The target was a TetR/AcrR family transcriptional regulator from Rhodobacterales.

Target sequence: MNERSFSTGTRMAQANISEPPVQPDHRSVEILDGVRRAFSEKGFDGASMQDLARSCGMSVGNFYRYFPSKAAIVAALILRDLAEMEQSFRAILASDDPLSGLRATVRFRVSEASCIGEGQLWAEITAAALRKAEISAVTTHMEHEIVGYLTAIFAKVKGIDPEAARDRYYPQAMLIIMLVKSASMHPAENSVTQTRLTDLLLRTIDRTIDDVAADDLKGRTYA

Starting nanobody, numbered sequentially along the chain: EVQLVESGGGLVQPGRSLTLSCAASGFTYSDIASGWYRQAPGKQRELVAAIDDGKTKYADSVKGRFTISRDNAKNSIYLQMNSLRPEDTALYYCAILAFQIIGGIRVFVDMYWGQGTQVTVSS

Predicted starting complex, target first:
């Protein structure tokens, strides 16, 4: 099985035409669920492409048609997460009280991360991004998109141009991203101390949002 | 929701031509690979022709007779079938493999299939 998928805009792959596989019952959601299971069982570095294919019920050759590398798999996982986030952020932007919606969404994301247990996978992907440029490019893209969502909400709330909001509030947006990401990667413990930590984290995020809301726009910006 | 609708099938005599069309709707991806597949009674579904970024691939049994093309403005994929033979009799399916570029990587989004259009070649 020598067929490989490649992107018009990528330097990574040269070659064969990507073609639809003959089996119509393999949808991306089903494939990615299998991938997540294999990563959960074997770790990001520990799962071979053969392990991933087996977890999806696919031959290795057929699996390569979708995902020629682990970087492509990370990109697909990120694309799915971004699509879900975009839907939530669009709803916030359409609402009468975008900041209330943002606070609720962040609280849900922190709570979900603590319950789902995907923090190990994303910690491993983060570490891989430090070593591998192609993974770094994908995780950087994800961060830039989330910053865009957050600063678009800030732009609406402050009544300023989206690009101006991005320049002015990039640090606040990144701090929120970093705190939510850190919560998902921190080991969860059933303790009063863990509950107090999560509460402090959420209050810190709320204060960061409050700082944006209270900013009088007359001060200097360090975009 | 994405929908693929094939048309252009029918009953035709050997040696004649047909053009199959596949219209995609609810579809926002610009980076796609497309293909036509066919399934004869009692046989496995097989690739007939594929097109990706202007590059084409054909099954050996149809080379020189069939041509795949894509019209991006009409969001449609075509299969021109010339010199039809009784062996070409099958249910023909359109399929699309959708991609998006993220961080310089071509990322699989999903794939879609039509319900098929029947081509019957007989005297």
């Amino acid at each position: 099985m020598n067929e490989r998928s490649f992107s018009t805009g990528t330097r990574m792959a040269q070659a064969n035409i990507s073609e639809p596989p003959v089996q119509p019952d393999h949808r991306s959601v089903e494939i990615l669920d299998g991938v997540r299971r294999a990563f959960s069982e074997k770790g990001f570095d520990g799962a071979s492409m053969q392990d991933l294919a087996r977890s999806c019920g696919m031959s290795v050759g057929n699996f390569y048609r979708y995902f020629p590398s682990k970087a492509a798999i990370v990109a697909a996982l990120i694309l799915r997460d971004l699509a879900e986030m975009e839907q939530s952020f669009r709803a916030i932007l359409a609402s009468d009280d975008p900041l209330s919606g943002l606070r609720a969404t962040v609280r849900f994301r922190v709570s979900e991360a603590s319950c789902i247990g995907e923090g190990q996978l994303w910690a491993e992907i983060t570490a891989a991004a430090l070593r591998k440029a192609e993974i770094s490019a994908v995780t950087t893209h994800m961060e830039h998109e989330i910053v865009g969502y957050l600063t678009a909400i800030f732009a609406k709330v402050k009544g300023i141009d989206p690009e101006a909001a991005r320049d002015r509030y990039y640090p606040q947006a990144m701090l929120i991203i970093m705190l939510v990401k850190s919560a998902s990667m921190h080991p969860a413990e059933n303790s009063v101390t863990q509950t107090r930590l999560t509460d402090l984290l959420l209050r810190t995020i709320d204060r960061t949002i409050d700082d944006v809301a209270a900013d009088d726009l007359k001060g200097r910006t360090y975009a | 929701e994405v929908q693929l609708v094939e048309s252009g099938g029918g009953l035709v005599q050997p040696g004649r031509s047909l053009t199959l069309s596949c219209a995609a709707s609810g579809f926002t991806y610009s980076d796609i690979a497309s293909g036509w597949y066919r399934q004869a009674p009692g046989k496995q579904r097989e690739l007939v022709a594929a097109i990706d970024d202007g590059k084409t691939k054909y099954a050996d049994s149809v080379k020189g007779r069939f041509t795949i093309s894509r019209d991006n403005a009409k969001n449609s994929i075509y299969l021109q079938m010339n010199s039809l033979r009784p062996e070409d009799t099958a249910l023909y399916y359109c399929a699309i493999l959708a991609f998006q570029i993220i961080g310089g990587i071509r990322v699989f989004v999903d794939m879609y299939w039509g319900q098929g259009t029947q081509v019957t070649v007989s005297s």

All structures and binding effects here were predicted from modelled interfaces, not measured.

## Step 1: Ala50→Tyr/Met111→Glu

Ala50→Tyr/Met111→Glu greatly improved predicted target engagement over the start, which could not be placed reliably on the target. Tyr50 in CDR2 rested against the target's Arg65. Glu111 in CDR3 formed a salt bridge with target Arg27, which methionine cannot do, and both packed against and hydrogen-bonded to target Tyr66. This variant became the parent, the design carried forward.

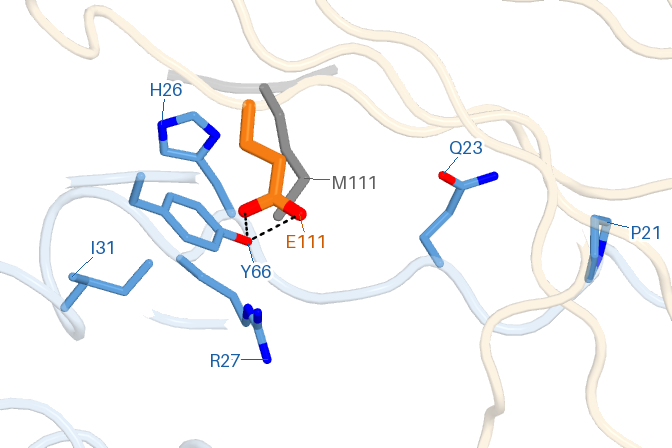
Met111→Glu near target Arg27 and Tyr66, with the old side chain gray, the new one orange and target residues blue. Each close-up shows one of several predicted models, with close polar atoms joined by dashes; some don't hold up in repeat predictions, and the text doesn't count them.

## Step 2: Asp110→Glu

Computationally, the binder carrying Asp110→Glu bound better than the parent and replaced it. In CDR3, Asp110 had hydrogen-bonded to target Ser28. Glutamate kept that bond, added one to the serine's backbone and packed against it, probably thanks to its extra reach. The pose shifted, bringing binder Phe108 against target Ile31.

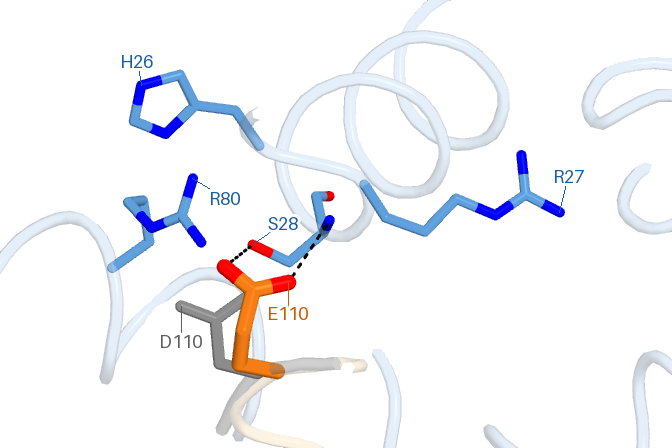
Asp110→Glu near target Arg27 and Ser28.

## Step 3: Leu97→Ser/Phe108→Pro

There was reason to expect much weaker binding from Leu97→Ser/Phe108→Pro, so the parent stayed. Both CDR3 residues had touched target Tyr66, with Phe108 also covering Ser28, Ile31 and Phe67. The variant had no dependable pose, plausibly because it gave up two large hydrophobic side chains.

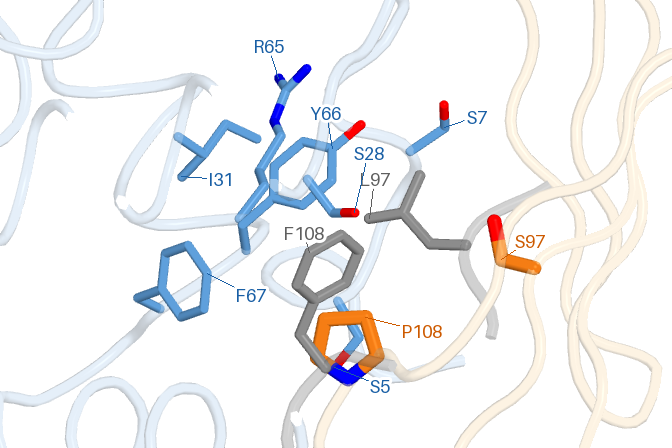
Leu97→Ser/Phe108→Pro near target Ile31, Tyr66 and Phe67.

## Step 4: Leu97→Tyr

Leu97→Tyr sharply reduced predicted engagement and was dropped. Leucine had sat against target Tyr66, whereas the tyrosine variant could not be docked convincingly. The larger ring may not have fitted there.

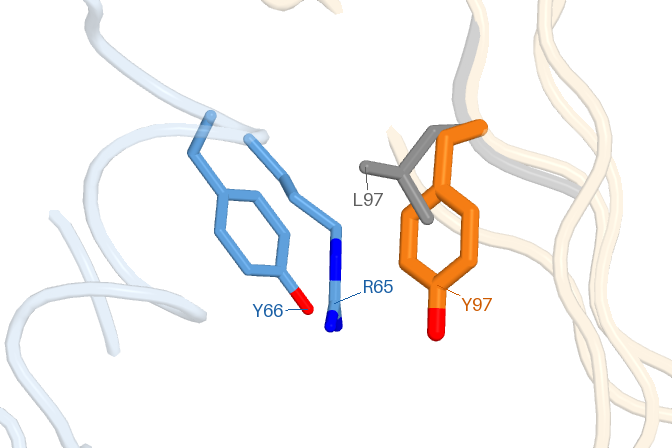
Leu97→Tyr, laid onto the parent's pose, near target Arg65 and Tyr66.

## Step 5: Gly103→Val

In the model, the Gly103→Val binder compared favorably with the parent and took its place. This CDR3 glycine had only grazed target Ala137. With a shift in pose, valine settled against Ala137, Val138 and His141, suggesting that this stretch of target helix suited a compact hydrophobic group.

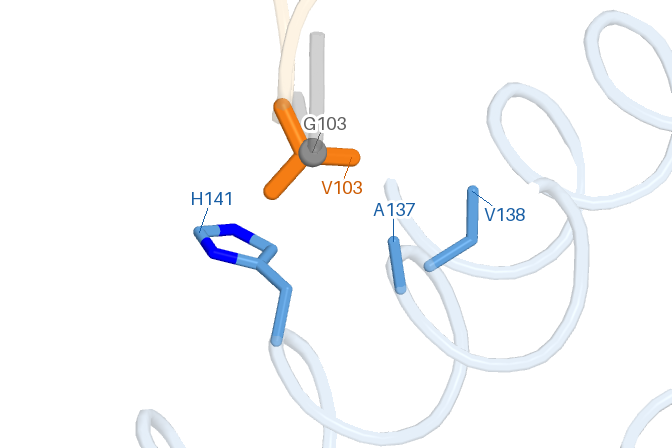
Gly103→Val near target Ala137, Val138 and His141.

## Step 6: Tyr29→Ser/Lys57→Glu

Tyr29→Ser/Lys57→Glu was expected to strengthen binding, and both changes were kept. Position 29 in CDR1 made no lasting contact before or after. Lys57 in CDR2 had none either, but Glu57 formed a salt bridge with target Arg65. That charge reversal offered a plausible explanation, though it was not tested alone.

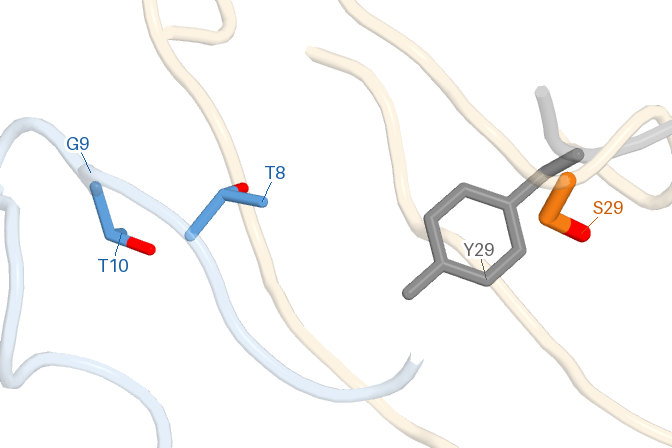
Tyr29→Ser with target Thr8, Gly9 and Thr10.

## Step 7: Tyr50→Leu/Phe108→Thr

Tyr50→Leu/Phe108→Thr left predicted engagement far below the parent's and was discarded. Tyr50 had leaned on target Arg65, and Phe108 on the target's Ser28, Ile31, Tyr66 and Phe67. No trustworthy pose emerged, and the loss of either aromatic ring, or both, could have been responsible.

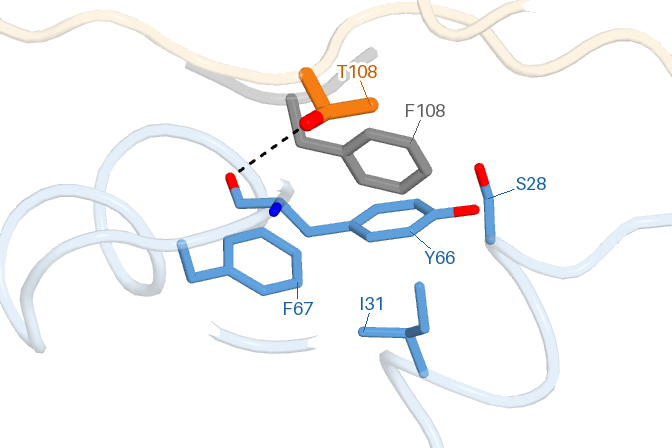
Phe108→Thr near target Ser28, Ile31, Tyr66 and Phe67.

## Step 8: Tyr50→Ala/Val103→Leu

Computationally, the Tyr50→Ala/Val103→Leu binder bound less well, and the parent stood. Ala50 still touched target Arg65, and Leu103 met the same helix residues as valine. However, the pose moved, costing the binder its Glu57 salt bridge and Glu110 packing. These losses apparently outweighed new hydrogen bonds from binder Tyr37 to target Asn62 and Arg65, and packing of binder Ile102 against target Leu79.

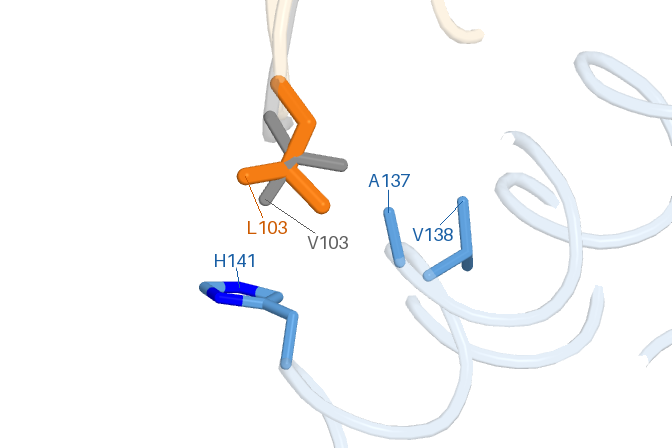
Val103→Leu near target Ala137, Val138 and His141.

## Step 9: Phe108→Leu/Val109→Ile

There was reason to expect weaker binding from Phe108→Leu/Val109→Ile, which was set aside. Leu108 retained target Tyr66 and Phe67 but lost Ser28 and Ile31, perhaps being too small to span the patch. Val109 had brushed target Ser28 and Leu79, and Ile109 brushed only Leu79. As the binder shifted, its Glu110 also lost both hydrogen bonds to Ser28.

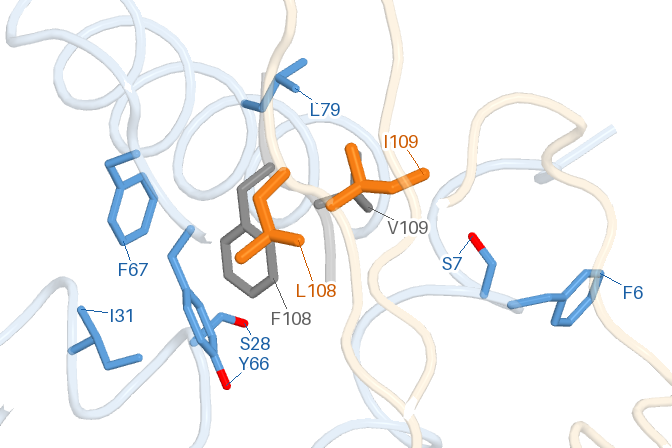
Phe108→Leu/Val109→Ile near target Ser28, Tyr66, Phe67 and Leu79.

## Step 10: Thr28→Asn

Thr28→Asn in the binder's CDR1 gave predicted engagement comparable to that of the parent, which was retained. Neither side chain held a steady target contact. The pose moved and binder Ile105 left target Glu134, at no evident cost.

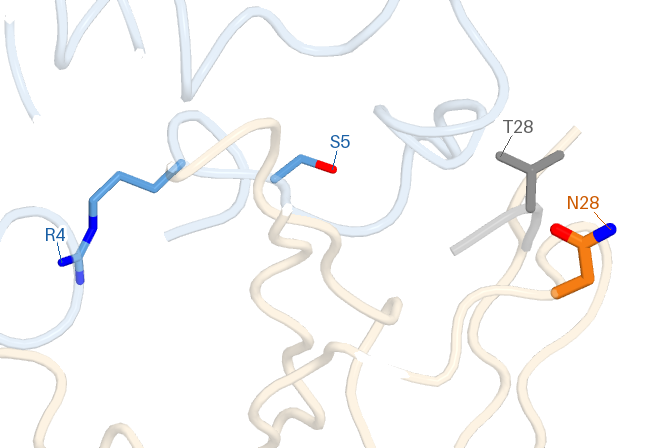
Thr28→Asn with target Arg4 and Ser5.

## Step 11: Gln100→Lys

The Gln100→Lys binder was computed to bind about as well as the parent and was not adopted. In CDR3, glutamine had packed against target Leu79, while lysine only skimmed it in a shifted pose. That contact seemed to contribute little.

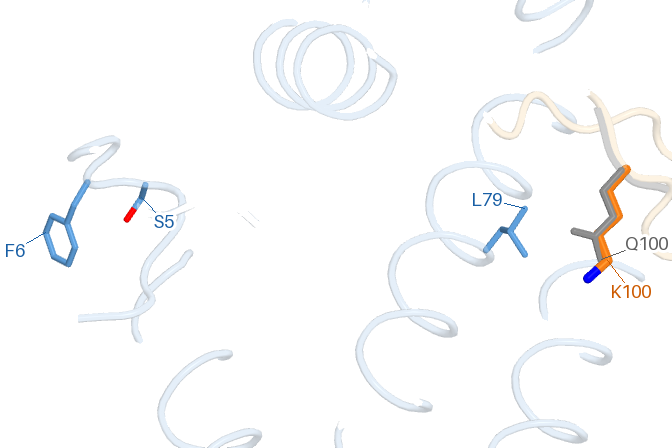
Gln100→Lys with target Phe6 and Leu79.

## Step 12: Glu111→Ile

Glu111→Ile was expected to make binding far weaker and was rejected. The salt bridge to target Arg27 and hydrogen bond to Tyr66 disappeared, and in the altered pose isoleucine made only glancing contact with target His26, Ile31 and Tyr66. This single change suggested that the site needed the carboxylate's polar interactions more than hydrophobic bulk.

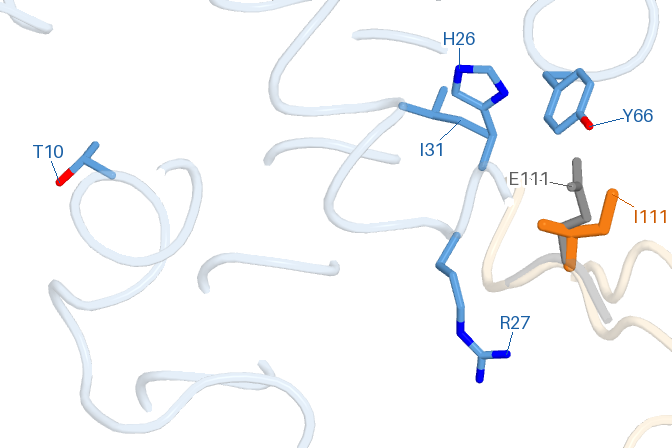
Glu111→Ile near target His26, Arg27, Ile31 and Tyr66.

## Step 13: Leu97→Glu/Val107→Thr

Leu97→Glu/Val107→Thr reduced predicted engagement, so the parent remained. Leu97 had packed against target Arg65 and Tyr66, and Glu97 made a salt bridge to the first and a hydrogen bond to the second. In CDR3, Val107 had covered target Ala75, Ala76 and Leu79. Threonine traded Leu79 for Ala72, hydrogen-bonding to its backbone. The pose shifted, and binder Glu111 stopped packing against Tyr66. The new bonds may not have repaid the cost of pulling polar groups out of water.

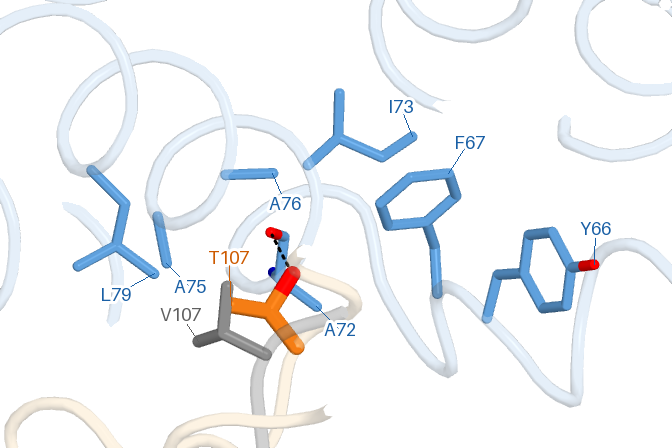
Val107→Thr near target Ala72, Ala75, Ala76 and Leu79.

## Step 14: Arg106→Lys

Computationally, the Arg106→Lys binder bound comparably to the parent, which stayed. Both CDR3 side chains scarcely reached target Ala72. A shift in pose brought binder Trp113 against target Gln23, without clear benefit.

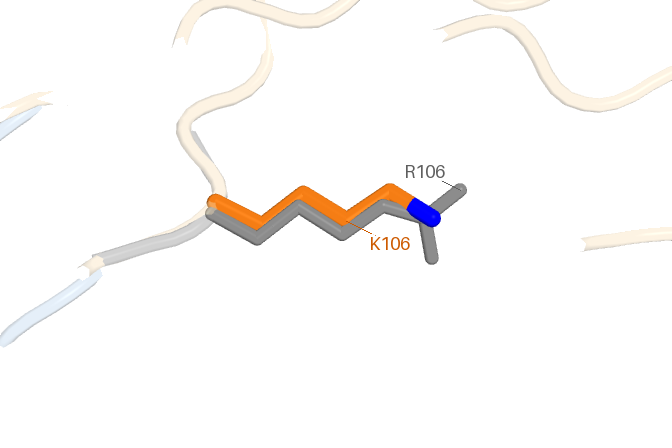
Arg106→Lys, with no target residue close enough to be drawn.

## The resulting design

The best design was the parent from step 6, predicted to bind far better than the start. It carried Tyr29→Ser/Ala50→Tyr/Lys57→Glu/Gly103→Val/Asp110→Glu/Met111→Glu.

Final sequence: EVQLVESGGGLVQPGRSLTLSCAASGFTSSDIASGWYRQAPGKQRELVAYIDDGKTEYADSVKGRFTISRDNAKNSIYLQMNSLRPEDTALYYCAILAFQIIVGIRVFVEEYWGQGTQVTVSS

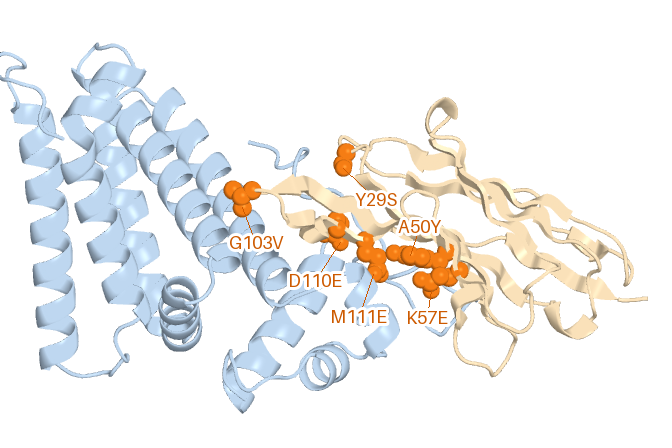
The final complex, with the target pale blue, the binder pale orange and side chains that differ from the start as orange spheres.

## What this target wanted

The predictions favored an interface carried mostly by CDR3, with acidic side chains facing polar target residues: Glu111 at Arg27 and Tyr66, and Glu110, rather than the shorter aspartate, at Ser28. From CDR2, Glu57 and Tyr50 met target Arg65, although neither was varied alone.

They also favored hydrophobic side chains of fitting size: Leu97 against target Tyr66, Val103 against Ala137, Val138 and His141, and, judging from paired changes, aromatic Phe108 across Ile31, Tyr66 and Phe67 and Val107 along Ala75, Ala76 and Leu79.

Binder positions 28, 100 and 106 tolerated the substitutions tried. The predictions argued against removing the acid at 111, putting tyrosine at 97, and combinations that shrank Phe108 or Tyr50 or made Leu97 and Val107 polar, even when new hydrogen bonds appeared.